# Interface mutations in a minibinder against a class III aminotransferase

Target, a class III aminotransferase sequence from Alphaproteobacteria: MACAVAHENLVIIEREHLVEKAGQSGAILHRALASIIGDHPLVGEIRGIGLLAGIELVRDRQSRSAYPLEMGLCSHIANAVLMKGVIIRPTGNSLVICPPFIITEAEIDRIVSALAQGLDEVYAQIQKG

Starting binder, 63 residues: SPMREMLLKDFISSVENLILMAEMVESDDDLSDDEKEEILEELMEVAKAEVEFFEEKYSEANH

Backbone model:
């Protein structure tokens, strides 16, 4: 029980210099995330190491409170994004992006755009309900 | 199937990415031993989550 919960609450430690050491693709990915979804109502902190990125989900950006895990928010977002042809990982209260190391800038743009659309769709469903 | 191929390619690429990041962390002179250990432990948890995610989605793609 504790092990399964611990696995779902994974947090990626932020090290900006490691993002830059992963080369241009890592820097491009993290800049696109910050620019496109960094101000989204559901998005708290965006963290990264190289081409690995974690997006913390929040209910309220001011207090940084989270939705209950049993709501399955991360899974709903991951499914919405999958319908756009992009695989992201729901892990605890975070979404994890782990793209191939030979990823192109165009592929990064597609990933981040799909994520933004999935966030918008799920957020709209939350507000209706 | 196209979905299975996509999932497998994604999984292999994520494993390669995790290995490269672990090597990068181990060789980073700007990190303390404690910082390296903390980051490597987090990378191990990501790896476990990757295996679980792949197994679940790959199994679902057969149906």
């Amino acid at each position: 029980m504790a092990c399964a919960v611990a696995h779902e609450n994974l947090v990626i430690i932020e090290r900006e210099h490691l993002v830059e050491k992963a080369g241009q693709s890592g820097a491009i990915l993290h800049r696109a995330l910050a620019s496109i979804i960094g101000d989204h109502p559901l998005v708290g902190e965006i963290r990264g190491i190289g081409l690995l990125a974690g997006i913390e989900l929040v209910r309220d950006r001011q207090s940084r409170s989270a939705y209950p895990l049993e709501m399955g928010l991360c899974s709903h977002i991951a499914n919405a994004v999958l319908m756009k042809g992009v695989i992201i990982r729901p892990t605890g209260n975070s979404l994890v992006i782990c793209p191939p190391f030979i990823i192109t800038e165009a592929e990064i743009d597609r990933i981040v755009s799909a994520l933004a659309q999935g966030l918008d769709e799920v957020y709209a469903q939350i507000q209706k309900g | 199937s196209p979905m299975r191929e996509m999932l497998l390619k994604d999984f292999i690429s994520s494993v390669e990415n995790l290995i490269l990041m672990a090597e990068m962390v181990e060789s980073d002179d700007d990190l303390s031993d404690d910082e390296k250990e903390e980051i490597l432990e987090e990378l191990m948890e990501v790896a476990k989550a990757e295996v679980e995610f792949f197994e679940e989605k790959y199994s679902e793609a057969n149906h």

The site combined target strands bearing Ile49, Leu52 and Arg89, loops bearing Ile87 and Cys98 to Phe101, and a helical flank bearing Arg15, Leu18 and Val19. Binder helix 1 initially ran from target Ile87 past Cys98 to Ile49, while helix 2 reached target Leu52, Arg89 and residues near the N-terminus.

All structures and outcomes came from computational prediction, and binding was never measured. Each trial added mutations to the best binder so far, called the template, and was compared with it.

## Trial 1: S13G+M21I

Predicted binding was greatly improved by S13G+M21I, which became the template. In helix 1, Gly13 only grazed target Pro99 and Pro100, whereas serine had rested against Pro100. Binder Ile21 kept methionine's hydrophobic contacts with target Ile49 and Leu52.

The binder shifted, gaining hydrogen bonds from Ser14 to target Arg89 and the Cys98 backbone, and from Asn17 to the target Leu51 backbone. Binder Asp28 lost its polar links to target His17 and Lys21. Removing the serine side chain may have let the helix settle closer, although neither mutation was tested alone.

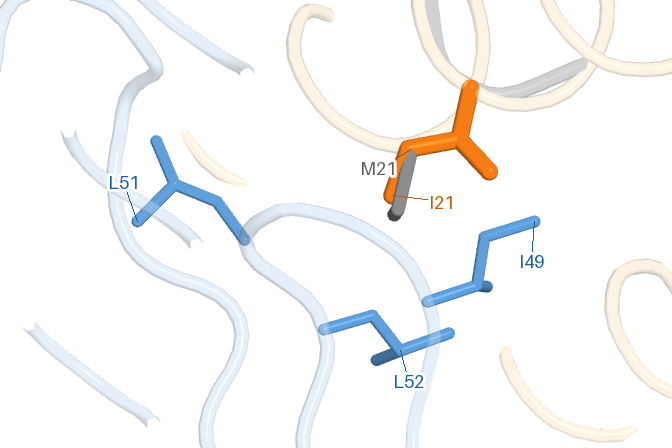
M21I beside target Ile49, Leu51 and Leu52, with the old binder laid onto the new pose (old side chain gray, new orange, target residues blue). Dashes in these pictures mark polar contacts in a single prediction; the text counts only contacts that most of the models share.

## Trial 2: E16Q+L20V+E23Q+M24L

E16Q+L20V+E23Q+M24L was computed to be strongly unfavorable. On helix 1, Gln16 lost contact with target Phe101, and neutral Gln23 gave up the salt bridge to target Arg15. The shorter Val20 no longer reached target Val19, and in a shifted pose binder Leu24 met target Lys21 and Ala22 instead of Val19. Poorer coverage of this flank plausibly contributed.

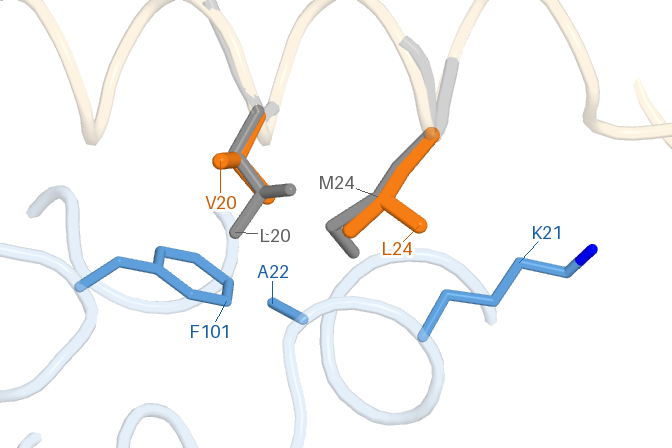
L20V and M24L near target Lys21, Ala22 and Phe101, with the old binder laid onto the new pose.

## Trial 3: M6F+S14Q+A49L+F53L

M6F+S14Q+A49L+F53L sharply reduced predicted binding. The variant could not be placed reliably, so its contacts were unknown. In the template, binder Met6 and Phe53 lay against target Ile87, Ser14 against target Cys98, and Ala49 near target Thr91. Glutamine may have crowded position 14, while leucine at 53 removed an aromatic surface from target Arg89 and Pro90.

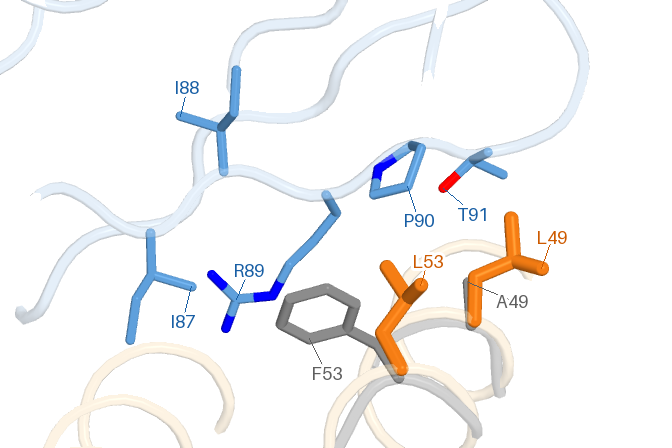
F53L and A49L near target Ile87 to Thr91, with the variant laid onto the template's pose.

## Trial 4: L7Y+S27M

L7Y+S27M was predicted to be very helpful and was carried forward. Binder Tyr7 lay against target Ile87, which leucine had only brushed. At the other end of helix 1, Met27 reached target Glu16 and Val19, where serine had lacked a stable partner. The larger side chains probably buried more surface, outweighing the lost hydrogen bond from binder Ser14 to the target Cys98 backbone.

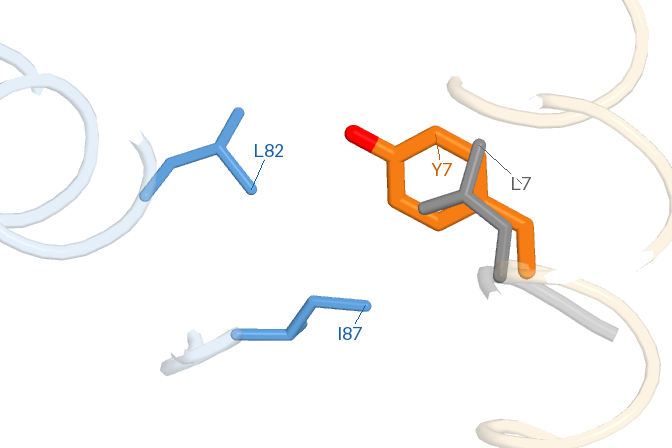
L7Y beside target Leu82 and Ile87.

## Trial 5: E16I+I21Y

With E16I+I21Y, predicted binding was much reduced. No dependable binding mode emerged. Binder Glu16 had contacted target Phe101, and Ile21 had fitted against target Ile49 and Leu52. A bulky, polar-tipped tyrosine may have suited that aliphatic patch poorly, but its effect was not isolated.

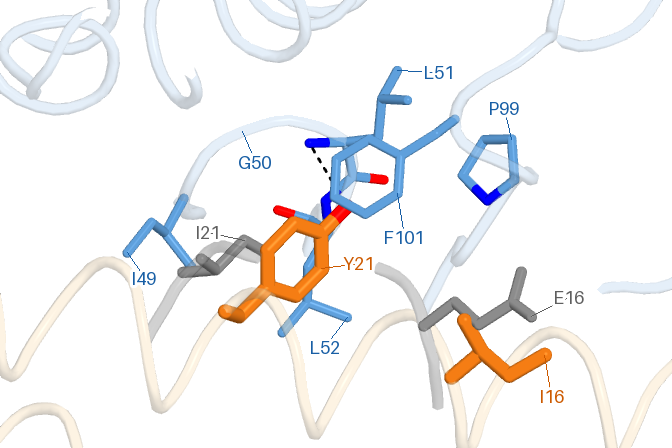
I21Y and E16I with target Ile49 to Leu52, Pro99 and Phe101.

## Trial 6: M6F+E16L+E23M+I39Q

The combination M6F+E16L+E23M+I39Q was predicted to be very harmful. Binder Phe6 added target Leu82 to its Ile87 contact, Leu16 stayed on target Phe101, and Gln39 in helix 2 engaged target Ile49 more fully. However, Met23 could not retain the salt bridge to target Arg15, and binder Met24 left target Ile49. These mixed changes did not clearly explain so large a decline.

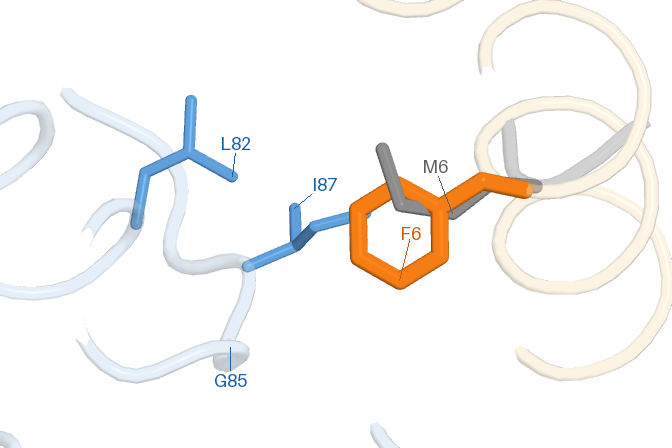
M6F beside target Leu82, Gly85 and Ile87.

## Trial 7: D10Y+S14A+M24G+A49E

D10Y+S14A+M24G+A49E was computed to be favorable and became the template. Binder Tyr10 and Ala14 stayed against target Ile87 and Cys98, respectively, but surrendered their polar bonds to target Arg89. That arginine gained a salt bridge from Glu49 in helix 2, where alanine had been unengaged. Binder Gly24 lost methionine's contact with target Ile49 and only skimmed Val19. Pairing the arginine from helix 2 may have allowed a more hydrophobic helix 1 face, though no single mutation could be credited.

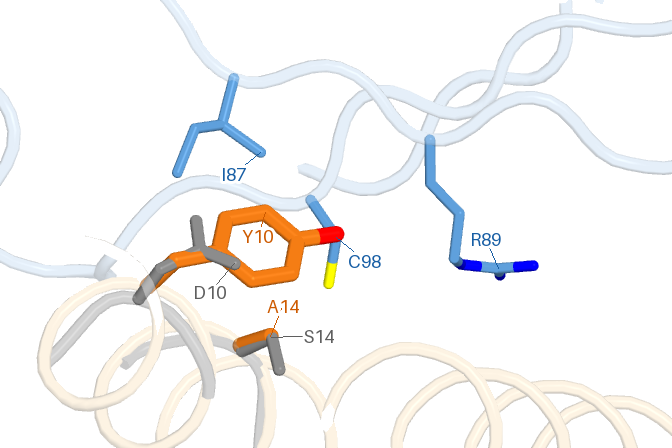
D10Y and S14A with target Ile87, Arg89 and Cys98.

## Trial 8: L20A+F53L

Predicted binding was greatly reduced by L20A+F53L, and the binder's position became uncertain. Binder Leu20 had spanned target Leu18 and Phe101, while Phe53 had covered target Ile87 and Arg89. Shrinking both side chains probably removed hydrophobic support at opposite ends of the interface.

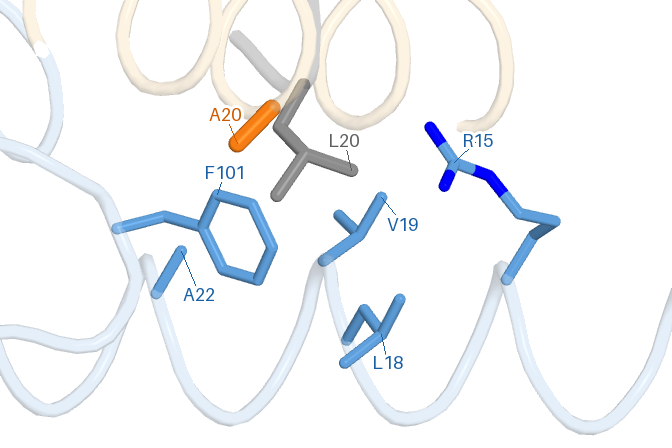
L20A near target Leu18, Val19 and Phe101, with the variant laid onto the template's pose.

## Trial 9: E16A+L18F+L20M+V25M

E16A+L18F+L20M+V25M was computed to be highly unfavorable. Binder Ala16 still met target Phe101, and Phe18 kept leucine's partners, target Leu52 and Cys98. Binder Met20 extended to target Val19 and Ala22, while Met25 lost only a marginal contact with target Ile49. The contacts did not account for the result, although an aromatic ring at 18 might have strained the fit.

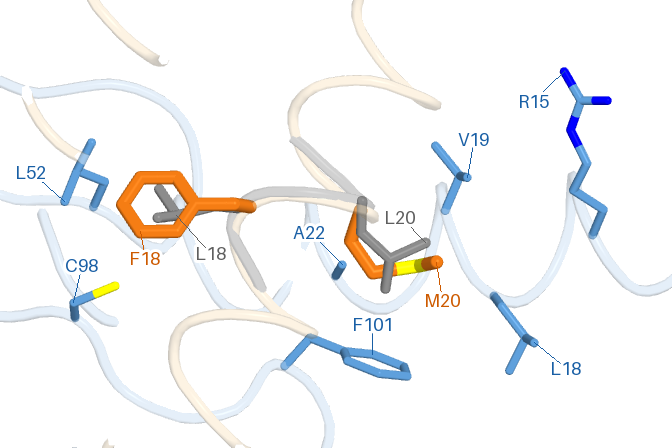
L20M and L18F with target Leu18, Val19, Ala22, Leu52, Cys98 and Phe101.

## Trial 10: Y10M+I21P+I39V+E50D

Y10M+I21P+I39V+E50D was predicted to be severely harmful and gave no trustworthy complex. In the template, binder Tyr10 contacted target Ile87, Ile21 and (marginally) Ile39 met target Ile49, and Glu50 paired with target Arg89. Proline lacks a backbone hydrogen-bond donor and may have distorted helix 1, while the shorter aspartate may have reached the arginine less well.

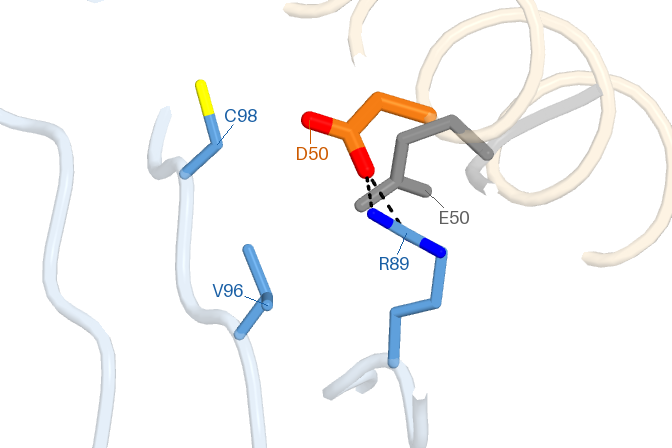
E50D near target Arg89, Val96 and Cys98.

## Trial 11: Y10F+L20A

Y10F+L20A caused a large reduction in predicted binding. Binder Phe10 retained target Ile87, but Ala20 kept only target Leu18 and lost Phe101. Binder Met27 also parted from target Glu16. Since L20A had appeared in trial 8 too, lost hydrophobic reach was the likelier cause, though a role for the tyrosine hydroxyl remained possible.

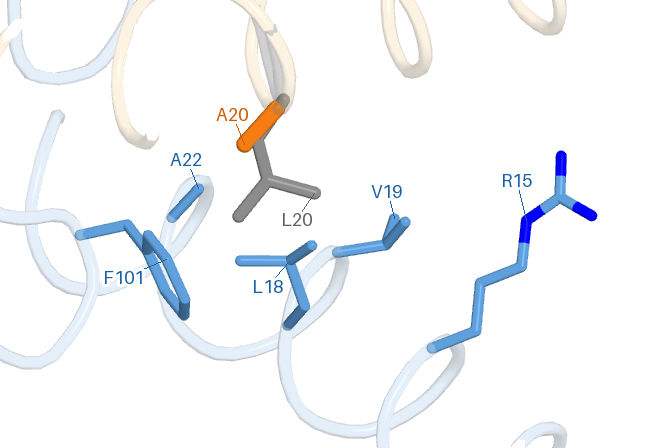
L20A beside target Leu18, Val19, Ala22 and Phe101.

## Trial 12: Y7A+E49F

The pair Y7A+E49F was computed to be strongly unfavorable. Its placement was too uncertain to assign contacts. Alanine removed the ring that had rested on target Ile87, and phenylalanine removed a charge that had paired with target Arg89. Either loss could have been responsible.

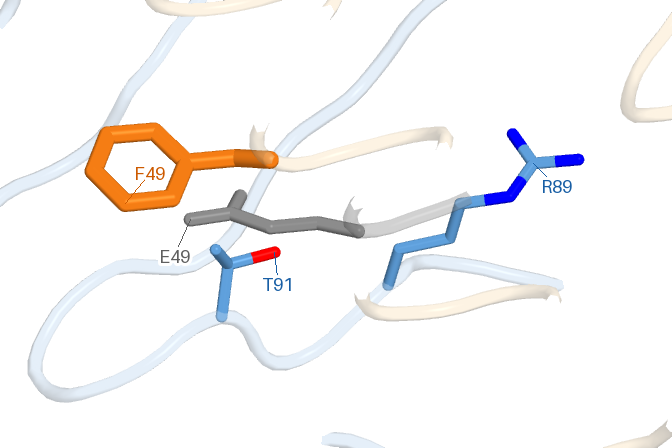
E49F near target Arg89 and Thr91.

## Trial 13: G13N+L18M

For G13N+L18M, predicted binding was steeply reduced. Binder Asn13 pressed against target Pro100, which glycine had only grazed, and Met18 lost leucine's hold on target Leu52 and Cys98. The hydrogen bond from binder Asn17 to the target Leu51 backbone also disappeared. That bond had arrived in trial 1, suggesting that a side chain at 13 may hinder close seating of the helix.

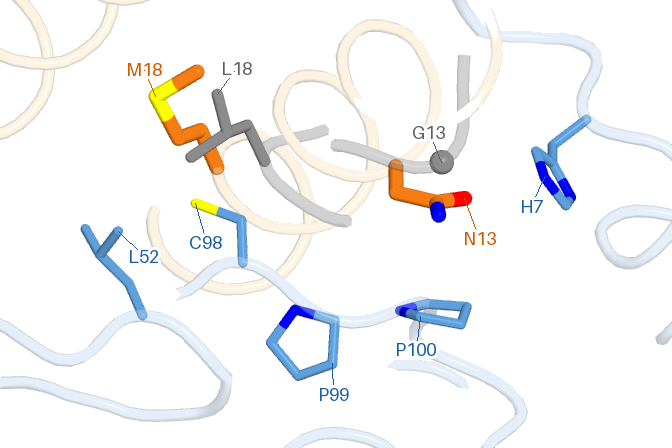
G13N and L18M with target Leu52, Cys98, Pro99 and Pro100.

## Trial 14: E16G+L20I+I21L+E23L

E16G+L20I+I21L+E23L left predicted binding about unchanged, and the template was retained. Binder Ile20 preserved contact with target Leu18 and Phe101 and added Val19, while Leu21 kept target Ile49 and Leu52. Binder Gly16 scarcely reached target Phe101, and Leu23 lost the salt bridge to target Arg15. Conserved aliphatic bulk at 20 and 21 apparently sufficed, with both glutamates dispensable in this combination.

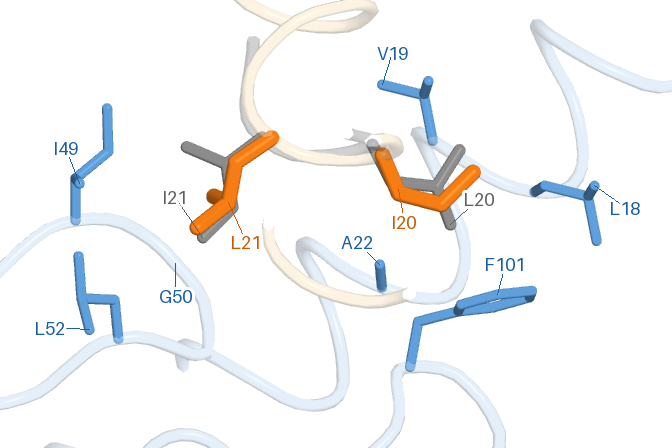
L20I and I21L with target Leu18, Val19, Ile49, Leu52 and Phe101.

## Trial 15: E49S+E50D

E49S+E50D was predicted to be harmful. Both helix 2 positions still engaged target Arg89, but Ser49 offered a hydrogen bond in place of a salt bridge, and Asp50 kept its salt bridge without glutamate's packing. The arginine seemed better served by the charge and length of glutamate.

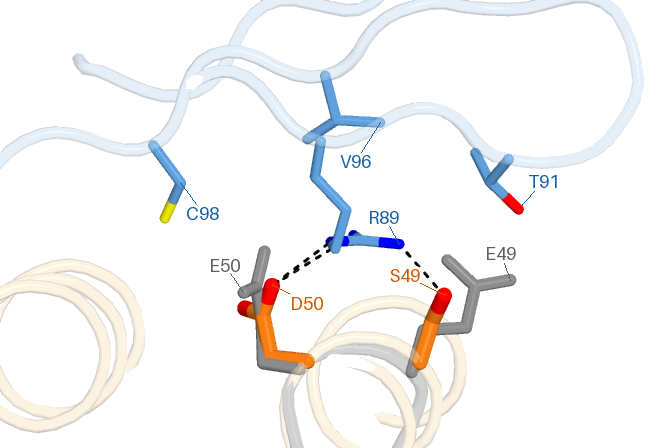
E50D and E49S near target Arg89, Thr91, Val96 and Cys98.

## Trial 16: E16Q+G24A

Predicted binding was reduced with E16Q+G24A. Binder Gln16 remained on target Phe101, and Ala24, like glycine, made only glancing contact with target Val19. Binder Met27 lost target Glu16, but the contacts otherwise offered little explanation.

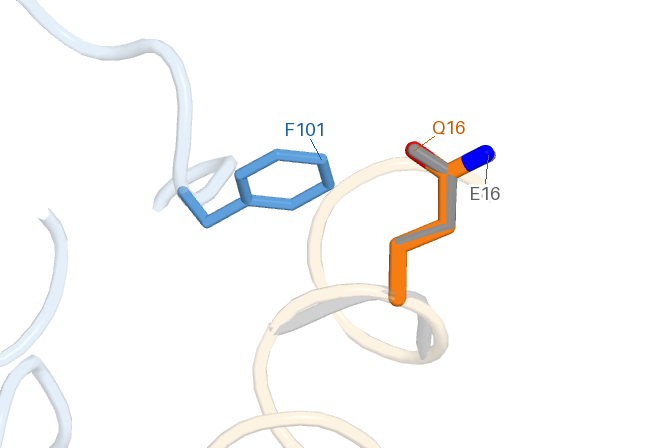
E16Q beside target Phe101.

## The final design and what the target favors

The best design came from trial 7 and carried L7Y+D10Y+S13G+S14A+M21I+M24G+S27M+A49E. Its predicted binding was greatly improved over the start, and its interface was modelled with confidence.

Final binder: SPMREMYLKYFIGAVENLILIAEGVEMDDDLSDDEKEEILEELMEVAKEEVEFFEEKYSEANH

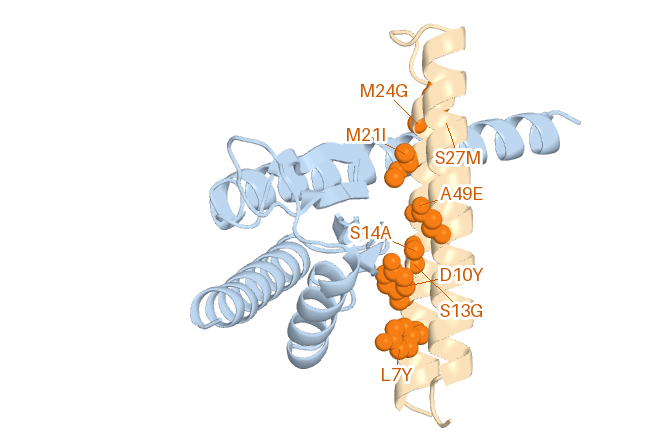
The final complex, with the target pale blue, the binder pale orange and side chains that differ from the start as orange spheres.

The predictions favored a largely hydrophobic helix 1 face with small residues near its middle. At one end, binder Met6, Tyr7 and Tyr10 covered target Ile87. Binder Gly13 and Ala14 sat by the target Cys98 to Pro100 loop, and binder Asn17 hydrogen-bonded to the backbone of target Leu51 and Pro99. Binder Leu18 covered target Leu52 and Cys98, while leucine or isoleucine suited position 20, against target Leu18 and Phe101, and position 21, against target Ile49 and Leu52. Binder Met27 extended this face to target Val19. On helix 2, the predictions favored Glu49, Glu50 and aromatic Phe53 around target Arg89.

They disfavored designs with larger residues at binder positions 13 or 14, replacement of binder Leu18, shortening at 20, proline or tyrosine at 21, or loss of charge, reach or aromatic surface around target Arg89. Because every trial combined mutations, these preferences for individual positions remain inferences.